User: The target is a DUF2158 domain-containing protein from Gammaproteobacteria, possibly just one domain of it, and the binder is an antibody Fv.

Target: MILDRKPIYQIGDIVKLNSGGPEMVIFKATSPAKRPFDFTGNYQCQWFAGQKLESAKFAEASLTLISRKID

Starting Fv: VH: EVQLVQSGAEVKKPGSSVKVSCKASGGNFRKLVISWVRQAPGQGLEWMGGIIPKYSTTNYAQKFQGRVTITADESTSTAYMELSSLRSEDTAVYYCARNLLNFFGEVIWGQGTLVTVSS VL: NFMLTQPHSVSESPGKTVTISCTRSSGSIGTLHVYWYQQRPGSAPTTVIYRYSRRPSGVPDRFSGSIDSSSNSASLTISGLKTEDEADYYCQSYGDNLISLVFGGGTKLTVL

This is the structural model for those sequences.
């Protein structure tokens, strides 16, 4: 039986690609259209290129945690 | 913590423009997202747009695209919302609000600015 | 693009418990933070819940927030109701990016 996939990053975490690049914020974990509560293993990440807010999906395995705020 | 103080009430004629200011005190203005939200009499909260002052990045609700301009001045820690081509249905209380860029904090609201548009 | 739906009004007696729902029309309620605001007549909104269930300093612990994935909703629960709790309550989440906001329609709480 395949194990349930759970995200290791949370909304607001600051991450970067393992290869480098800009710091990005985790905006949300993504789900399949027909299974909106399941985790696909990808995150929508957002960052700034000058004034432009950029957004893209990245696989969990390709990300490194930079910082996490804990309440 | 951060406080938001808005400019005073205004009475405007249809077709004119209004510019509301929102001064943030305390905290770090560059770490904020400033949102503009209005509330017509007896109505709910309606998001108009927002700005991230550090990058001057803006985003506007589709309803206000073309009529609203949101700016920020880091040197005075003040955000501005300008609404043009005013109509009577633009009569509302206009609020600024802020959150932190990293989503980790409560939202702080300004006191509101009443804008009345009457002929 | 989604909506947050709240009951138009709720009422309950002092000392009792009320729950206000905030249902998300598409996509999961749990993918983005949910905030709750209290607005008393003639006043600006104030935050009573952030990040689903956290209370700002000064907000009594009788205010609590939760989410329920089965109904795709967030809830604000107020126990030990007091007459000063009579207000409008709004839920809020994020749209397509970290700047865009989506508000629920608001719920008028009457304490009778």
């Amino acid at each position: 039986m395949i194990l349930d996939r759970k995200p290791i990053y949370q909304i607001g975490d600051i991450v970067k690609l393992n290869s480098g690049g800009p710091e990005m914020v985790i905006f949300k974990a993504t789900s399949p259209a027909k299974r909106p509560f399941d985790f696909t293993g990808n995150y929508q990440c957002q960052w700034f290129a000058g004034q432009k807010l950029e957004s893209a999906k990245f696989a969990e395995a390709s990300l490194t945690l930079i910082s996490r705020k804990i309440d | 913590e951060v406080q938001l103080v808005q400019s005073g009430a205004e009475v405007k004629k249809p077709g004119s423009s209004v510019k509301v200011s929102c001064k943030a005190s305390g905290g770090n203005f560059r770490k904020l997202v400033i949102s503009w939200v209005r509330q017509a009499p007896g109505q709910g909260l309606e998001w108009m747009g927002g700005i991230i002052p550090k990058y001057s990045t803006t985003n506007y609700a589709q309803k206000f695209q073309g009529r609203v301009t949101i700016t920020a001045d880091e040197s005075t820690s003040t955000a501005y919302m300008e609404l043009s081509s005013l109509r009577s249905e633009d009569t509302a209380v206009y609020y600024c609000a802020r959150n932190l860029l990293n989503f980790f904090g409560e939202v702080i609201w300004g006191q509101g600015t009443l804008v009345t548009v009457s002929s | 693009n989604f909506m947050l739906t709240q009951p138009h009004s709720v009422s309950e007696s002092p000392g009792k418990t009320v729950t206000i729902s905030c249902t998300r029309s598409s996509g999961s309620i749990g993918t983005l933070h949910v905030y709750w605001y209290q607005q008393r007549p003639g006043s600006a909104p104030t935050t009573v819940i952030y990040r689903y269930s956290r209370r700002p300093s000064g907000v009594p612990d009788r205010f609590s927030g939760s989410i329920d994935s089965s109904s795709n909703s967030a809830s604000l629960t107020i126990s030990g109701l007091k007459t000063e709790d009579e207000a409008d309550y709004y839920c809020q989440s994020y749209g397509d990016n970290l700047i865009s906001l989506v508000f629920g329609g608001g719920t008028k709480l009457t304490v009778l």

What is the site like?

Model: The target's strands present hydrophobic I14, V25, F27, F48 and L53, along with G12, K28 and Q46. Its loops add I11, Q51, K69 and D71. Every verdict on binding here comes from a prediction, and the structures too are computed rather than measured. Numbering runs sequentially along each chain.

User: What happens with light-chain T31->E and L32->Y?

Model: In CDR-L1, T31 grazes target I11, F27, K28 and A29, while L32 rests on F27. The mutant comes out behind the start in the prediction. It has no reliable pose to explain why, and the start remains the incumbent, the best design so far.

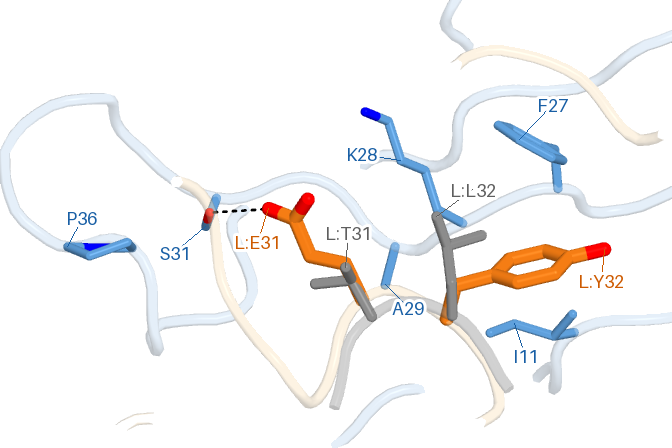
Light-chain T31->E and L32->Y near target I11, F27 and K28, with old side chains gray, new ones orange and target residues blue. Throughout, dashed lines are the polar contacts of just the one model drawn; some don't hold up in repeat predictions, and the text doesn't count them.

User: And heavy-chain I52->V with light-chain T31->D?

Model: I52, in CDR-H2, lies against target F48, and T31 only skims the surface. Predicted affinity is higher, making this the incumbent. V52 keeps the F48 contact, while D31 forms a salt bridge with target K28. That charge pairing plausibly helps, though neither edit is tested alone.

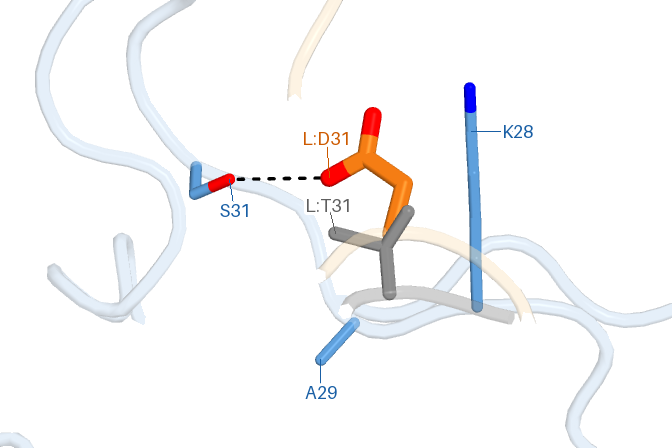
Light-chain T31->D beside target K28, A29 and S31.

User: How about heavy-chain Y55->L with light-chain L32->F?

Model: Y55, in CDR-H2, meets target F48, and L32 now touches F27 and K28. The pair is predicted to destabilize the complex greatly. No dependable pose emerges, so a lost aromatic contact or crowding by the new ring is only a guess.

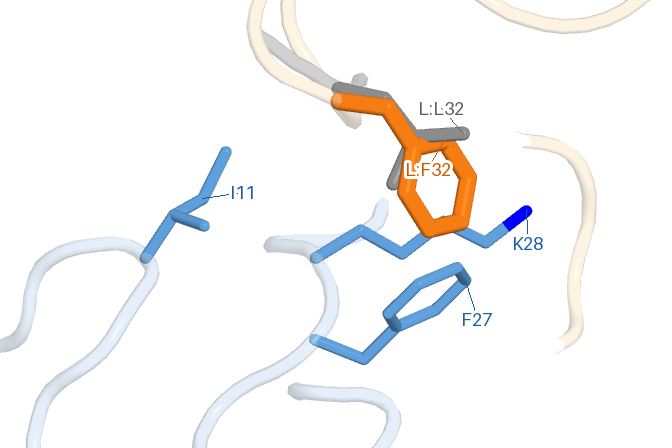
Light-chain L32->F, laid onto the incumbent's pose, near target I11, F27 and K28.

User: What of heavy-chain Y55->R with light-chain N97->F?

Model: Y55 leans on target F48, and N97, in CDR-L3, on L53. This mutant falls far behind in the prediction. Its placement is uncertain, but both large setbacks remove Y55, suggesting that tyrosine suits the aromatic surface of F48.

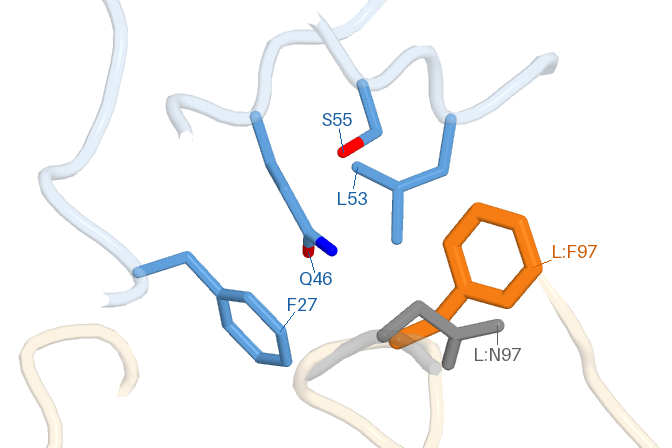
Light-chain N97->F near target F27, Q46 and L53.

User: And heavy-chain F104->Y with light-chain Y94->F?

Model: F104, in CDR-H3, contacts target K69, I70 and D71, and Y94, in CDR-L3, contacts F27. Predicted affinity is about the same, so the incumbent stays. Y104 hydrogen-bonds to target Q10 and the I11 backbone and touches G12 and K69, while F94 retains F27. The new bonds may only repay the cost of stripping water from polar groups.

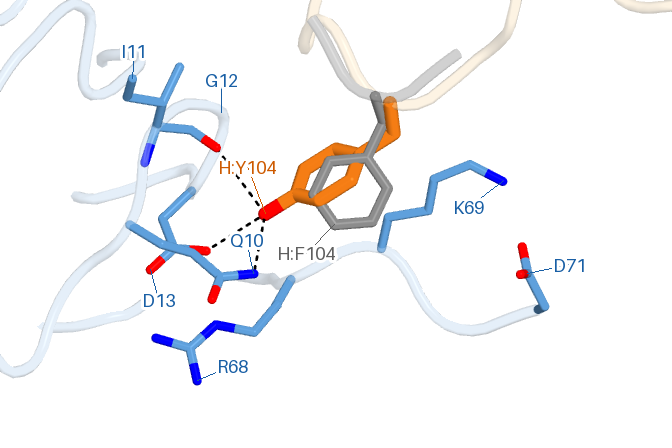
Heavy-chain F104->Y among target Q10, I11, G12 and K69.

User: What do light-chain H33->L and L98->P do?

Model: H33, in CDR-L1, touches target I11. L98, in CDR-L3, sits against F27 and L53, and its backbone hydrogen-bonds to Q46. The change is computed to be strongly unfavorable. There is no trustworthy pose, but proline lacks an amide hydrogen and restricts the backbone, so it could break that bond.

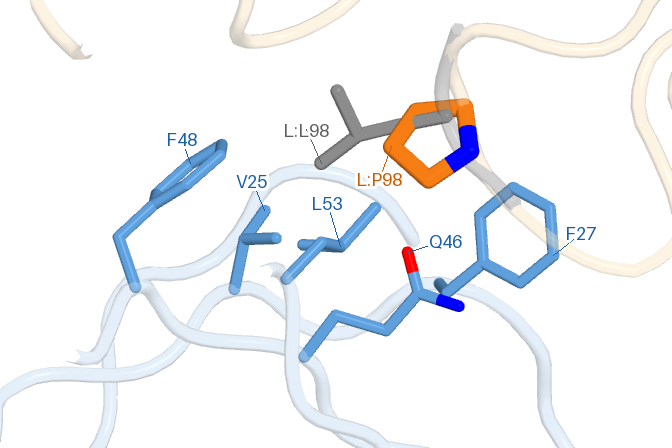
Light-chain L98->P near target F27, Q46 and L53.

User: How about heavy-chain S56->G with light-chain L98->I?

Model: S56, in CDR-H2, contacts target Q51, and L98 meets F27, L53 and Q46. The prediction puts the mutant level with the incumbent, and it is not kept. I98 preserves those contacts and adds target F48, while G56 hardly reaches Q51 and heavy-chain N102 leaves G12. Gains and losses may cancel.

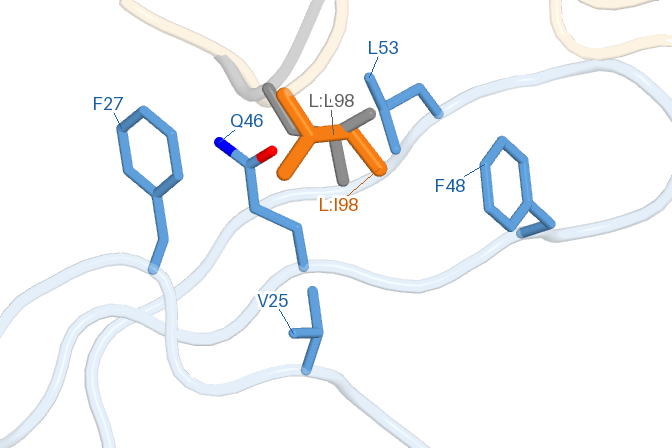
Light-chain L98->I beside target F27, Q46, F48 and L53.

User: And heavy-chain Y55->F with F103->W?

Model: Y55 touches target F48, and F103, in CDR-H3, covers I11, V25 and F27. Predicted affinity is lower. F55 still meets F48, W103 trades V25 for G12, and light-chain L32 and I67 lose target K28 and F37, respectively. Either the missing hydroxyl or the bulkier indole could be responsible.

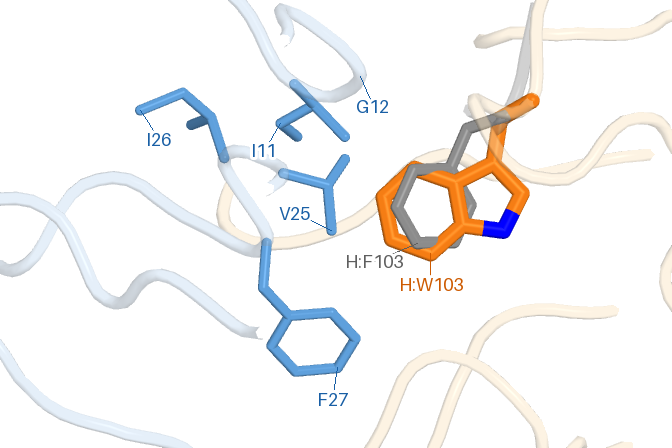
Heavy-chain F103->W near target I11, G12, V25 and F27.

User: What about heavy-chain N102->I with light-chain S28->M?

Model: N102, in CDR-H3, rests on target G12, and S28, in CDR-L1, on P36. Together the edits are computed to be unfavorable. M28 keeps P36, I102 reaches target I14, and heavy-chain F103 moves from I11 and F27 to R68 and K69 as F104 takes over I11. Perhaps isoleucine adds too little to pay for that rearrangement.

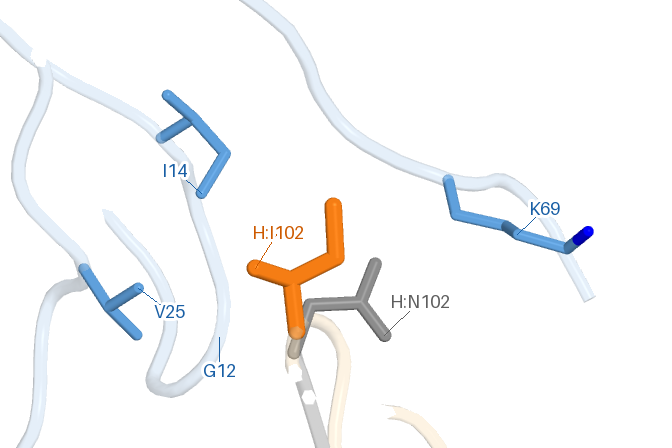
Heavy-chain N102->I near target G12, I14, V25 and K69.

User: And heavy-chain N102->F with light-chain L98->I?

Model: Again N102 starts on target G12, and L98 on F27, L53 and Q46. This pair is predicted to stabilize the complex and becomes the incumbent. F102 spans target I14, V25 and F48, and I98 adds F48. Heavy-chain F103 shifts to K69 and F104 to I11. Since L98->I made little difference alongside S56->G, the ring covering a hydrophobic patch is the likelier cause, though it is not isolated.

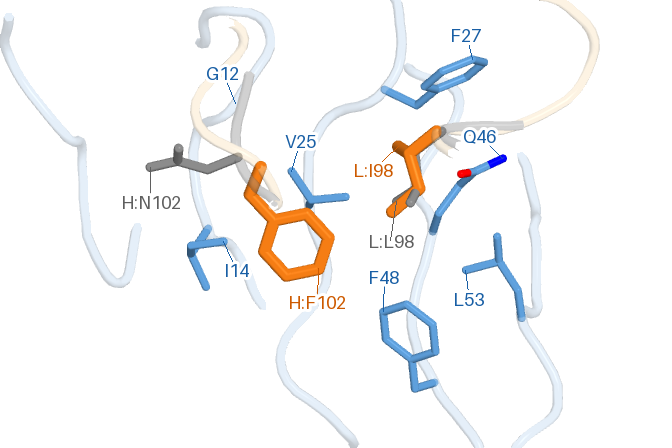
Heavy-chain N102->F and light-chain L98->I with target I14, V25, F27, F48 and L53.

User: How do heavy-chain F103->R and light-chain H33->L fare?

Model: F103 now lies along target K69, I70 and D71, and H33 is on I11. Computed binding hardly changes, and neither edit is retained. R103 touches K69 despite their like charges, L33 keeps I11, and light-chain R51 gains a hydrogen bond to the I11 backbone. Both positions seem tolerant here, which points to proline in the earlier H33->L pairing.

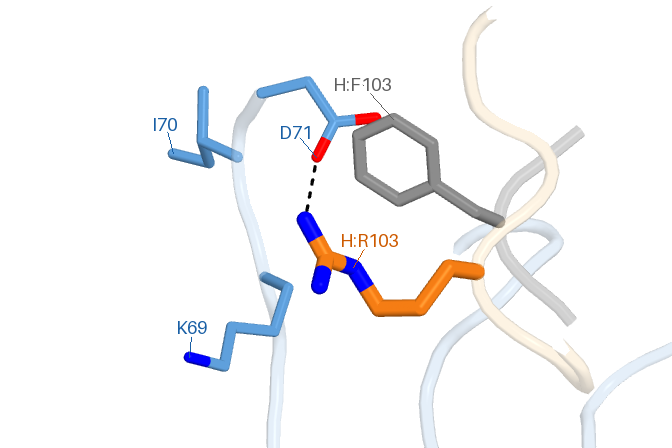
Heavy-chain F103->R beside target K69, I70 and D71.

User: What about light-chain H33->V with I98->L?

Model: H33 contacts target I11, and I98 contacts F27, F48, L53 and Q46. The mutant comes out ahead in the prediction and takes over as incumbent. V33 holds I11, and L98 gives up only F48. Heavy-chain F104 gains target F27, and light-chain D31 makes a backbone-to-backbone hydrogen bond with A29. Light-chain R51 swaps its D71 salt bridge for a bond to the I11 backbone. Compact valine may let the loops settle, but the restored leucine could also contribute.

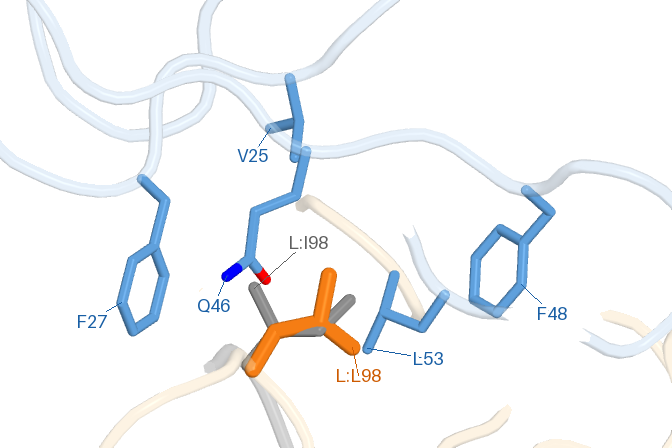
Light-chain I98->L near target F27, Q46, F48 and L53.

User: And heavy-chain F102->N with light-chain D31->T?

Model: F102 covers target I14, V25 and F48, while D31 engages K28 and A29. Restoring the starting residues lowers predicted affinity. N102 retreats to target G12, T31 makes only glancing contacts, and heavy-chain F103 returns to I11 and F27. This supports the value of F102 and D31 as a pair without separating them.

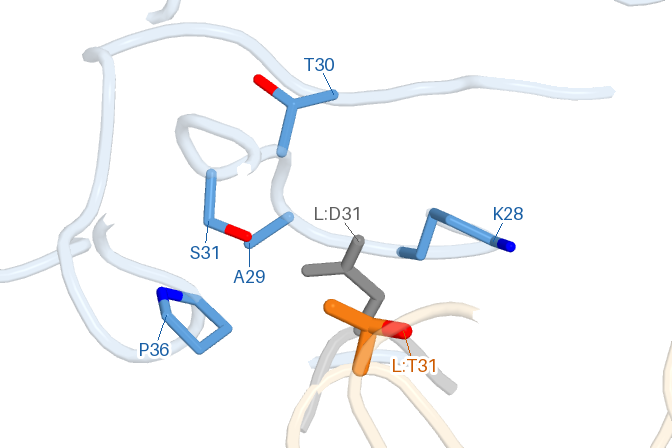
Light-chain D31->T near target K28, A29, S31 and P36.

User: What happens with heavy-chain V52->Y and light-chain D31->G?

Model: V52 sits against target F48, and D31 against K28 and A29. Predicted affinity is much lower. Y52 still meets F48, but G31 loses the A29 bond and light-chain L32 loses F27 and K28. Glycine may loosen CDR-L1, and tyrosine may be too large for its spot.

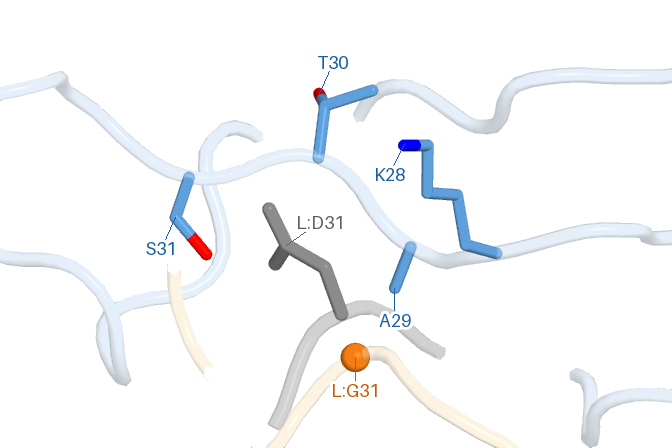
Light-chain D31->G beside target K28, A29, T30 and S31.

User: How about heavy-chain Y55->L with light-chain D96->K?

Model: Y55 contacts target F48, and D96, in CDR-L3, bonds to Q46 through its backbone. The prediction leaves this mutant far behind. Both contacts survive, L55 adds a backbone bond to target Q51 and light-chain I29 gains F37, though light-chain D31 loses its A29 bond. The contacts do not readily explain so large a drop.

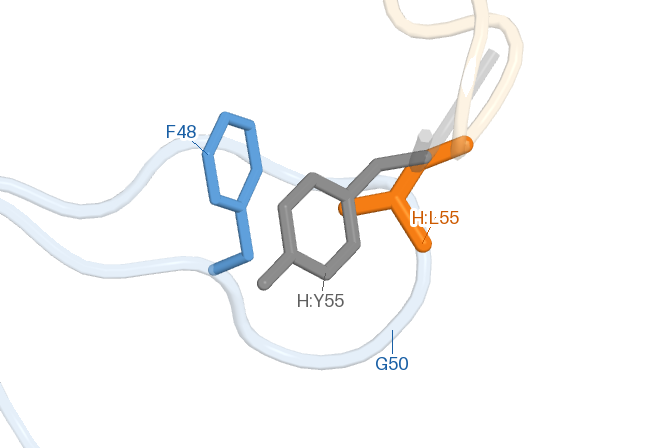
Heavy-chain Y55->L near target F48 and G50.

User: And heavy-chain S56->G with light-chain L98->P?

Model: S56 now just brushes target Q51, while L98 holds F27, L53 and Q46. These edits are predicted to destabilize the complex. G56 stays marginal, and P98 keeps F27 and L53 but loses the Q46 bond, as its chemistry suggests. Heavy-chain F102 also trades target I14 for Q46. Proline is the likelier cause, since S56->G was tolerated before.

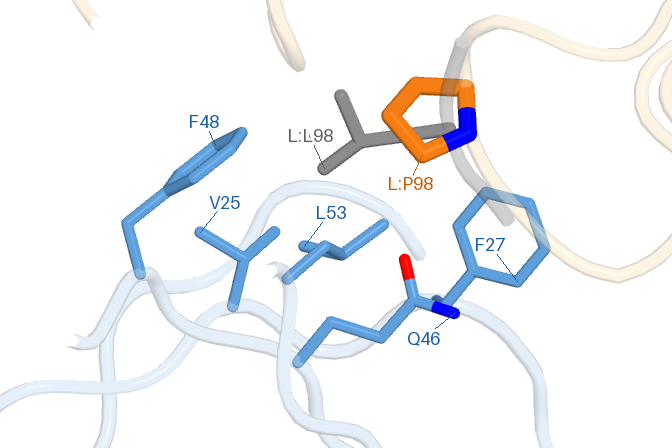
Light-chain L98->P with target F27, Q46, F48 and L53.

User: What about light-chain G30->F and D31->N?

Model: G30, in CDR-L1, grazes target P32, and D31 engages K28 and A29. The computed result is roughly a tie, so the incumbent stands. F30 lies against target P36 and F37, while N31 makes only faint contacts and light-chain L32 loses F27. New hydrophobic contact may offset those losses.

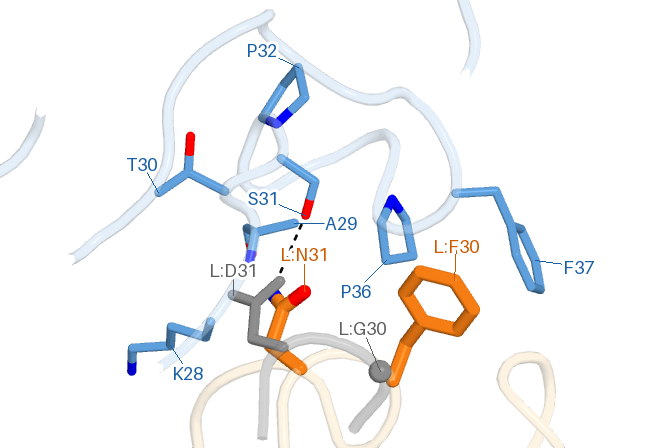
Light-chain G30->F and D31->N near target K28, A29, P32, P36 and F37.

User: Which design is best overall?

Model: The incumbent, carrying heavy-chain I52->V and N102->F with light-chain T31->D and H33->V. It comes out far ahead of the start in the prediction, with moderate confidence in its modelled interface.

Its sequence: VH: EVQLVQSGAEVKKPGSSVKVSCKASGGNFRKLVISWVRQAPGQGLEWMGGIVPKYSTTNYAQKFQGRVTITADESTSTAYMELSSLRSEDTAVYYCARNLLFFFGEVIWGQGTLVTVSS VL: NFMLTQPHSVSESPGKTVTISCTRSSGSIGDLVVYWYQQRPGSAPTTVIYRYSRRPSGVPDRFSGSIDSSSNSASLTISGLKTEDEADYYCQSYGDNLISLVFGGGTKLTVL

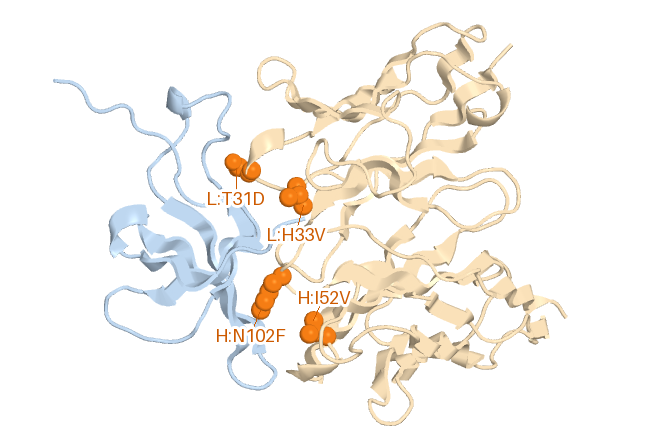
The whole final complex, with the target pale blue, the binder pale orange and side chains that differ from the start as orange spheres.

User: So what does this target want from a binder?

Model: The predictions favor hydrophobic cover for its strands, although paired edits make each preference an inference. On the heavy chain, that means aromatic F102 across target I14, V25 and F48, small V52 and tyrosine at 55 around F48, and F104 over I11, G12 and F27. On the light chain, they favor L32 on target F27, compact V33 on I11, and an aliphatic residue at 98 that contacts F27 and L53 while its backbone bonds to Q46. Light-chain D31 suits the edge by target K28 and A29, although N31 with F30 does about as well.

Heavy-chain 56 and, with F102 present, 103 appear more tolerant. The predictions argue against replacing heavy-chain Y55, putting proline at light-chain 98 or a ring at light-chain 32, and combining a bulky heavy-chain 52 with glycine at light-chain 31.